Researcher: The target is a bacterial acyltransferase, and the site is a largely hydrophobic helical stretch near its N-terminus.

The target sequence: MLIFKVIYHCIAMIKKILLKIIYGRKVNIQKGVTWRKGFSMMIGKTGKVSIGENCFFNNDCSINSLNNIYIGSNTIMGENVKVYDHNHRFNIENILISEQGFSVGEVSIGENCWIGSNVIILKDAKIGNNCVIAAGSVINDVIPDNSIVRNNTKIDIEKINFIKGNVE

The starting minibinder, 84 residues long: MKEILEELVAALAEELKEVEDEDIKELTRLQIQILKAYIERYGDDPDPDEDFVAVAKSALEDYKKTGDVIGSTMRIFAWLEENL

Computed backbone of the complex, before any changes:
Amino acid sequence: MLIFKVIYHCIAMIKKILLKIIYGRKVNIQKGVTWRKGFSMMIGKTGKVSIGENCFFNNDCSINSLNNIYIGSNTIMGENVKVYDHNHRFNIENILISEQGFSVGEVSIGENCWIGSNVIILKDAKIGNNCVIAAGSVINDVIPDNSIVRNNTKIDIEKINFIKGNVE
Amino acid sequence: MKEILEELVAALAEELKEVEDEDIKELTRLQIQILKAYIERYGDDPDPDEDFVAVAKSALEDYKKTGDVIGSTMRIFAWLEENL
């Protein structure tokens, strides 16, 4: 049967073309960008996404833009990384959250970064060049160039205090 | 041009019925999806890009000679990657 590496390269090329047909000038994906299964991109009316050369997105990554998301060259992402440049508004009194619209910002991710699996990147995140972001992180702030982001979350372990089930 | 692409879509749809490999199925579905999206957006253009029409004709002719619609259609996508 055929060369499996060729098939994956063809799939990535084809999805790139499809995104350009759907989104036109809202999307700019440079050469050498590849992704695994389940990659998705959603660009709203006012959104824009730019991806530099040779980026790699493992399974189930998604990029969701209502304003501007930039990803620098040679950045790699683990599985299930989610990128958003917007949040629902929620602070207008007496209006349903579904009706308050969005608070939008920008997201930039620099060159030569390693974004760990299950990282969530939120609006106003600015990750510099040559950064390593530990798996499971939630990023909504400025990370300087050449940084390692680690998770130092304590877990809280408590035994269940069982009560007896009495049937009378 | 629209007719050329529609013929390739029909051939890809028939080929999809025969494919067993899940990765090749995904490729074939995407090929169909892109051609349909292209036809929807650009298919009624009265003055299509002559170089694209030539590539589409070449891909159809290659398919008719080789029987390999998946491979032949990739010529169109290579052109689109460079020029779209």
């Amino acid at each position: 049967m055929l060369i499996f590496k060729v098939i994956y390269h063809c799939i990535a090329m084809i999805k790139k073309i499809l995104l350009k047909i759907i989104y036109g000038r809202k999307v700019n994906i440079q050469k050498g960008v590849t992704w695994r299964k389940g990659f998705s991109m959603m660009i709203g009316k006012t959104g824009k996404v730019s991806i530099g050369e040779n980026c790699f997105f493992n399974n189930d990554c998604s990029i969701n833009s209502l304003n501007n998301i930039y990803i620098g060259s040679n950045t790699i992402m683990g599985e299930n990384v989610k990128v958003y440049d917007h949040n629902h508004r929620f602070n207008i009194e007496n209006i349903l959250i579904s009706e308050q619209g969005f608070s939008v910002g920008e997201v930039s991710i620099g060159e030569n970064c390693w974004i760990g699996s299950n990282v969530i990147i939120l609006k106003d995140a600015k990750i510099g060049n040559n950064c390593v972001i530990a798996a499971g992180s939630v990023i909504n702030d400025v990370i300087p160039d050449n940084s390692i982001v680690r998770n130092n979350t304590k877990i809280d372990i408590e035994k269940i205090n069982f009560i007896k089930g009495n049937v009378e | 041009m629209k007719e050329i692409l529609e013929e390739l879509v029909a051939a890809l749809a028939e080929e999809l019925k025969e494919v067993e490999d899940e990765d090749i199925k995904e490729l074939t579905r995407l090929q169909i999806q892109i051609l349909k999206a292209y036809i929807e957006r650009y298919g009624d253009d009265p003055d299509p890009d002559e170089d694209f029409v030539a590539v589409a004709k070449s891909a159809l002719e290659d398919y008719k000679k080789t029987g390999d619609v998946i491979g032949s259609t990739m010529r169109i996508f290579a052109w689109l990657e460079e020029n779209l």

Modeller: The binder faces that stretch with helices 2 and 4. All structures and binding effects here come from computation rather than measurement. Each round mutates the working design, the best so far, and is compared with it.

Researcher: Take I24V/L27F/F77R/L84I. In helix 2, I24 touches target I7, and L27 target C10, I11 and I14. Helix 4's F77 meets target I14 and I17, and terminal L84 target K20 and I21. Do these mutations tighten or loosen the modelled complex?

Modeller: They loosen it, leaving no reliable pose. Arginine's charge among isoleucines is a plausible cause, but no mutation is isolated.

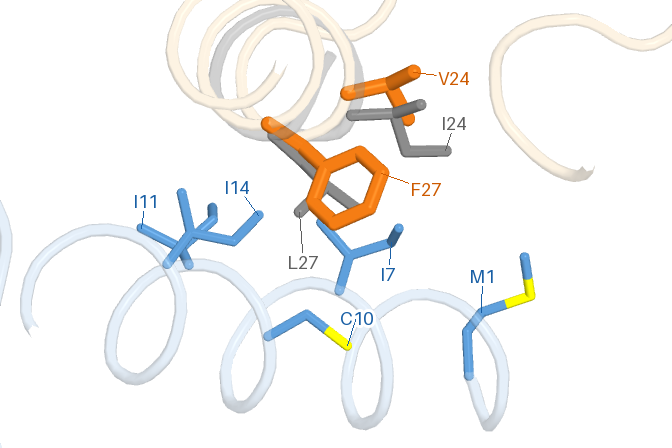
L27F/I24V near target I7, C10, I11 and I14, with old side chains gray, new ones orange and target residues blue. Only one of the repeated predictions is pictured each time, with dashes for its possible hydrogen bonds; some don't hold up in repeat predictions, and the text doesn't count them.

Researcher: E81 in helix 4 lies against target M13 and I17 and forms a salt bridge with target K16. Would E81D make a poorer binder?

Modeller: No, a better one is predicted, and it becomes the working design. Aspartate is one carbon shorter but keeps the same partners, so the contacts don't explain the gain.

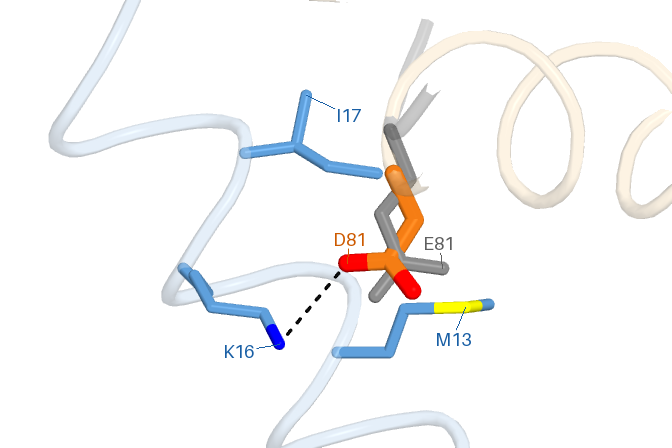
E81D beside target M13, K16 and I17.

Researcher: Q33 in helix 2 rests on target L18. How does Q33E rank against the working design?

Modeller: Level in predicted binding, so it isn't kept. Glutamate, similar in size, still reaches L18. Binder E26 loses its salt bridge to target K15 without evident cost.

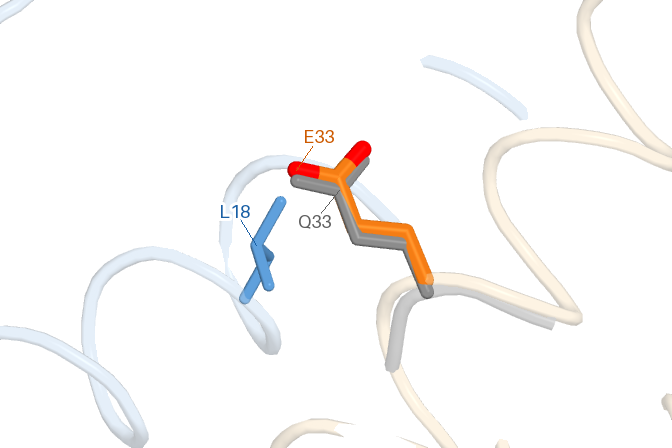
Q33E beside target L18.

Researcher: Next is D23Y/Y42L/M74V/L80F. In helix 2, D23 pairs with target K37 and Y42 touches target I21. In helix 4, M74 meets target C10 and I14, and L80 target I17. Is the complex tighter or looser?

Modeller: Far looser in the prediction, with no dependable pose. Losing a charge pair while reshaping three hydrophobic contacts may spoil the fit, though the effects can't be separated.

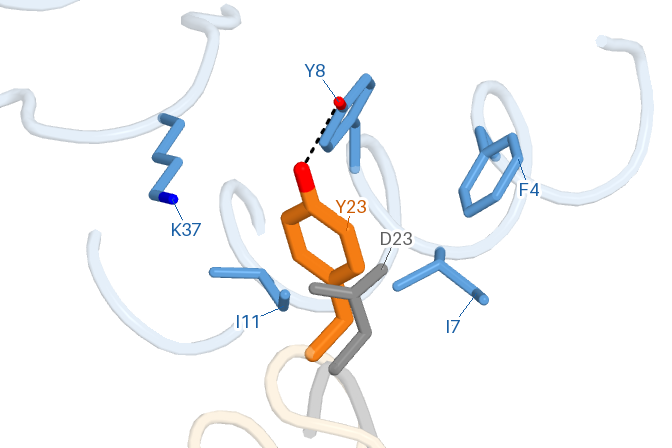
D23Y near target F4, I7, Y8, I11 and K37.

Researcher: R41 in helix 2 leans on target I21 and hydrogen-bonds to its backbone. With R41E, would the binder be poorer?

Modeller: Yes, it is predicted to be, and its placement becomes uncertain. Glutamate cannot donate that hydrogen bond, and negative charge probably suits the C-terminal end of the target helix poorly.

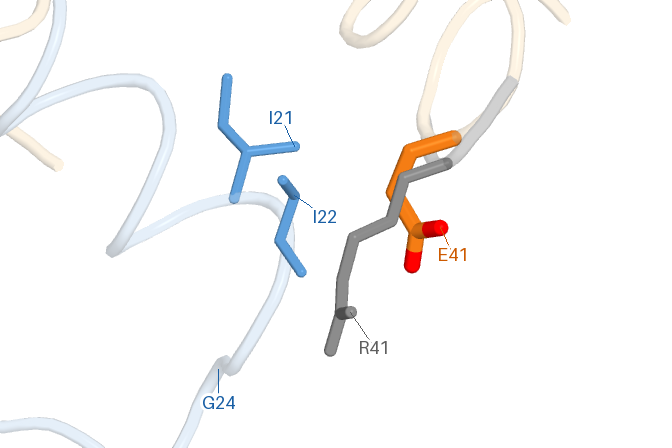
R41E near target I21, I22 and G24.

Researcher: D51 in helix 3 has no lasting target contact. Where does D51E rank?

Modeller: Level with the working design in modelled binding, and it is dropped. Glutamate makes no stable contact either, as expected for a conservative swap away from the interface.

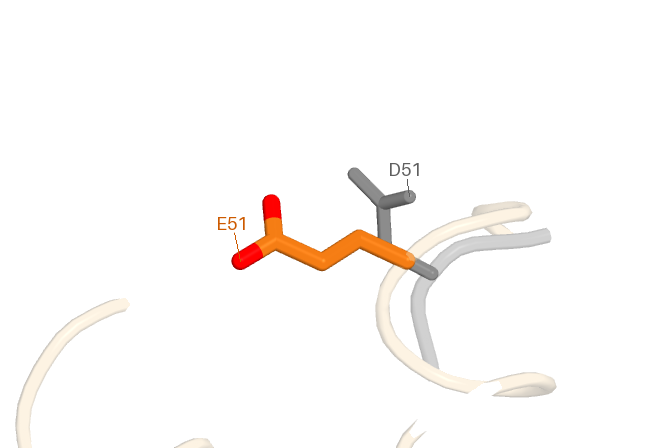
D51E, with no target residue close enough to draw.

Researcher: A78 in helix 4 grazes target M13. Does A78V tighten or loosen the complex?

Modeller: Neither; predicted binding is about the same, so alanine stays. Valine also just brushes M13, apparently burying little extra surface.

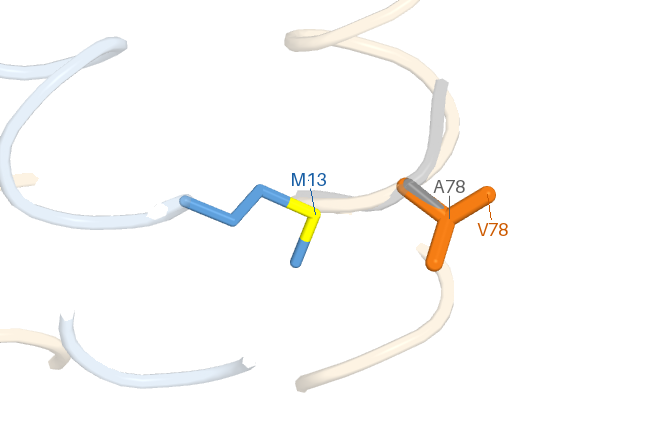
A78V beside target M13.

Researcher: Suppose L80R replaces the helix 4 leucine lying against target I17. Is the binder poorer?

Modeller: Yes, far poorer by prediction, without a trustworthy pose. This single mutation suggests that the position needs a nonpolar side chain, since burying a charge against isoleucine is costly.

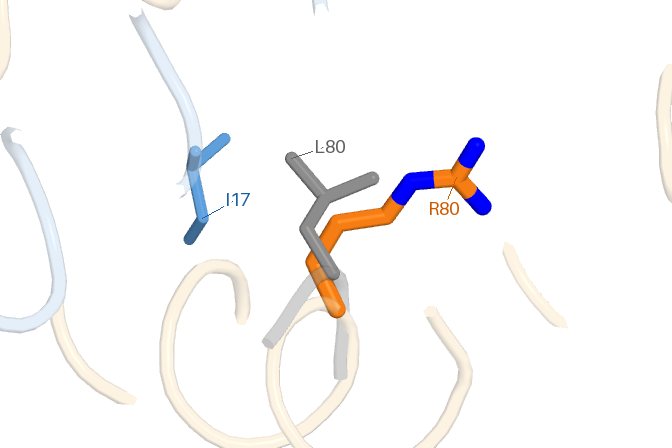
L80R beside target I17.

Researcher: E26R/L27V/Q31F/Q33I all fall in helix 2. E26 touches target I11 and pairs with target K15, L27 covers target C10, I11 and I14, Q31 skims target I14, and Q33 meets target L18. How does this rank?

Modeller: Below the working design in predicted binding. F31 settles against target I14, but R26 and V27 make only glancing contacts, I33 has no stable one, and the salt bridges to target K15 and K37 disappear. Helix 2 seems to lose more than binder M74 and F77 gain by reaching target M13.

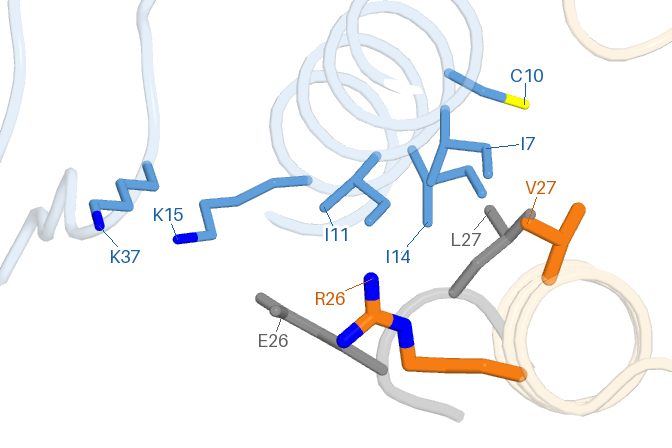
L27V/E26R near target I7, C10, I11, I14, K15 and K37.

Researcher: D81 in helix 4 contacts target M13 and I17 and pairs with target K16. Does D81L tighten or loosen the modelled complex?

Modeller: It tightens it greatly and joins the working design. Leucine keeps M13 and I17 but gives up the salt bridge. Binder E26 also loses target K15, and binder L27 loses target C10. Better nonpolar burial at position 81 plausibly outweighs those losses.

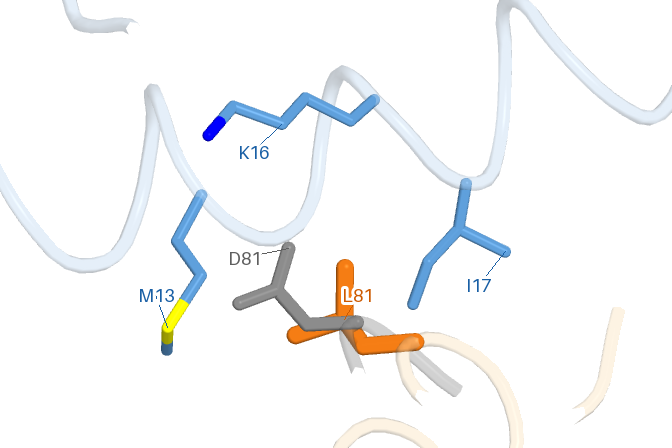
D81L beside target M13, K16 and I17.

Researcher: E26 in helix 2 now just rests on target I11. Would E26K make a poorer binder?

Modeller: No, it is predicted to be about as good, and isn't kept. Lysine only grazes I11. With the salt bridge already absent, reversing the charge may cost little.

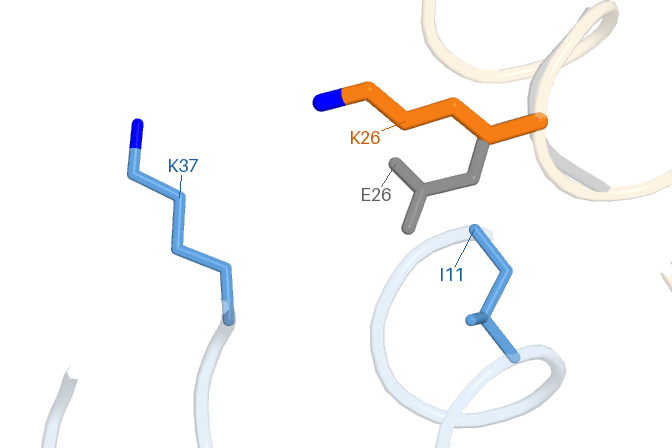
E26K near target I11 and K37.

Researcher: A37 in helix 2 lightly touches target L18 and I21. Where does A37Y rank?

Modeller: Far below the working design in computed binding. Tyrosine presses against target L18 and I22, while binder R41 loses its packing against target I21. The ring may be too large for the space between the helices.

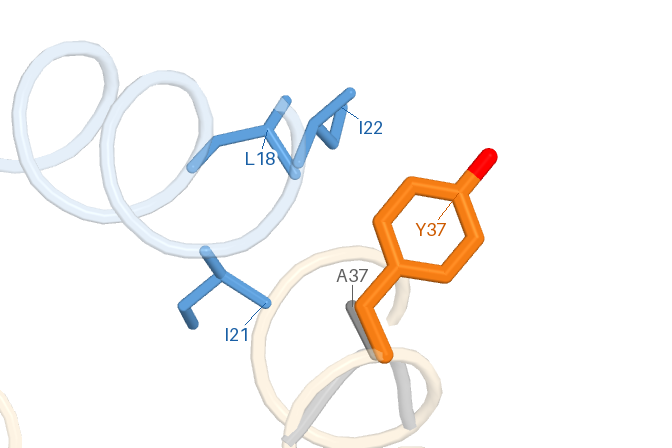
A37Y beside target L18, I21 and I22.

Researcher: D23 in helix 2 currently skims target F4, I7 and I11. Does D23E tighten or loosen the complex?

Modeller: Neither, in the model, so aspartate stays. Glutamate has the same charge and faint contacts, which probably leaves little to change.

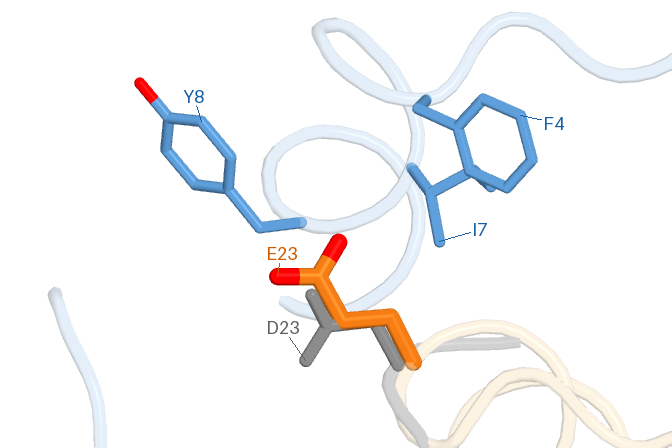
D23E near target F4, I7 and Y8.

Researcher: I24 in helix 2 sits against target I7. Would I24T leave a poorer binder?

Modeller: No, expected binding is about the same, and it isn't adopted. Threonine hardly reaches I7, while binder L27 regains target C10. The I7 contact may be dispensable, or compensated for.

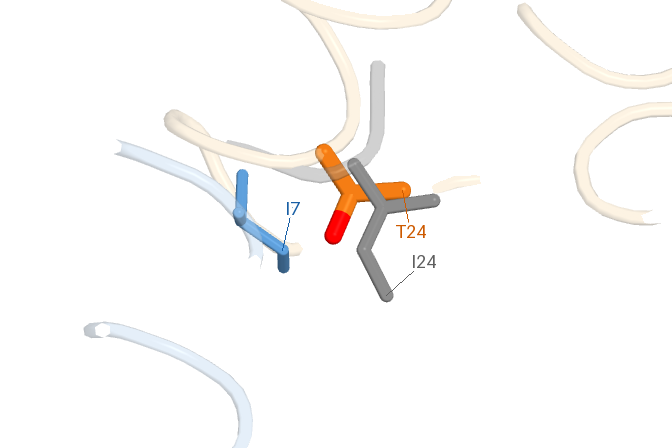
I24T beside target I7.

Researcher: A37W replaces the helix 2 alanine that brushes target L18 and I21. How does it rank?

Modeller: Far below the working design in predicted binding. Tryptophan contacts target I21, but binder Y38 loses its packing there and binder R41 its backbone hydrogen bond. Other contacts shift both ways. As with tyrosine, crowding is the likely cause.

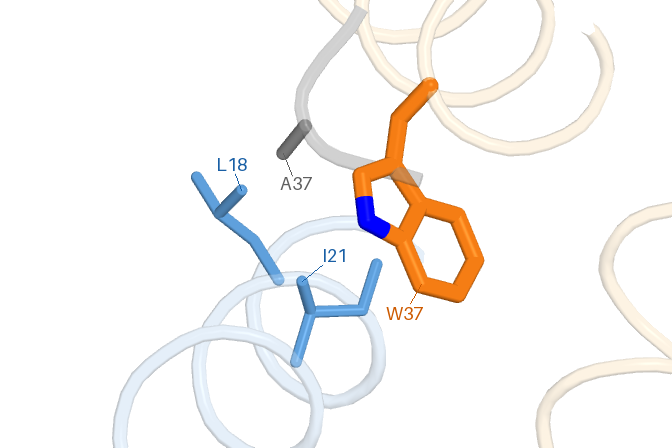
A37W beside target L18 and I21.

Researcher: Consider D21N/Q33M/I34A/L81D. Loop residue D21 has no stable target contact. In helix 2, Q33 touches target L18, and I34 target I14, I17 and L18. Helix 4's L81 meets target M13 and I17. Is the modelled complex tighter or looser?

Modeller: Tighter, and all four are carried forward. N21 still has no stable contact, M33 and A34 both meet target L18, and D81 touches target M13 and restores the salt bridge to target K16. Binder L27 regains target C10, while binder L84 loses target K20. Since leucine alone beats aspartate at 81, the gain probably arises elsewhere. Perhaps alanine lets the helices sit closer while methionine covers L18, but no variant isolates either.

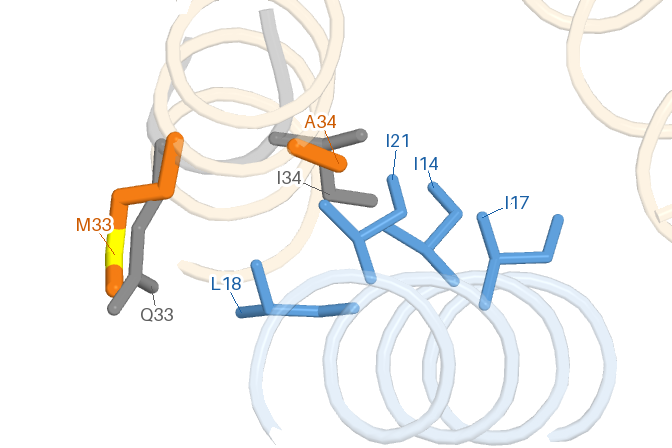
I34A/Q33M near target I14, I17, L18 and I21.

Researcher: Which design is best overall?

Modeller: That one, which differs from the start by D21N/Q33M/I34A/E81D. It is predicted to bind far better than the start, with a confidently modelled interface.

Its sequence: MKEILEELVAALAEELKEVENEDIKELTRLQIMALKAYIERYGDDPDPDEDFVAVAKSALEDYKKTGDVIGSTMRIFAWLDENL

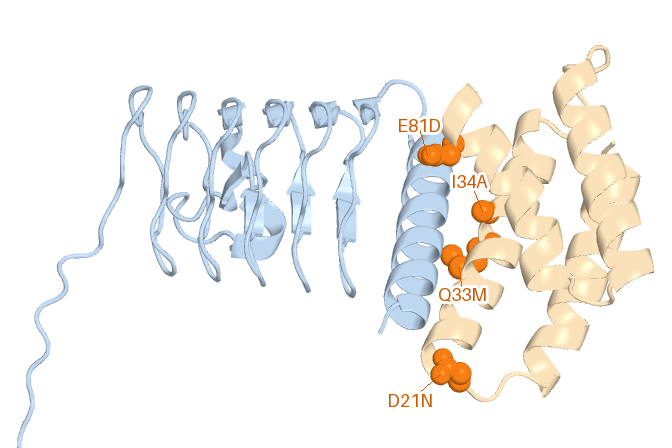
The whole final complex, target pale blue and binder pale orange, with the D21N/Q33M/I34A/E81D side chains as orange spheres.

Researcher: What does this target want from a binder?

Modeller: The predictions favor a hydrophobic face along target C10, I11, M13, I14, I17, L18 and I21. The binder supplies it through L27, L30, M33, A34, Y38 and Y42 on helix 2, M74, F77 and L80 on helix 4, and terminal L84, though most are never varied alone.

They also favor a small residue at binder position 37 and arginine at 41 to bond with the target backbone. At 81, aspartate beats glutamate, and leucine does better still as a single mutation, though it is untested alongside M33 and A34. Binder positions 23, 24, 26, 51 and 78 tolerate the single changes tried, without gain. The predictions argue against large rings at 37, an acid at 41 and positive charge in the hydrophobic face, at 80 and possibly 77.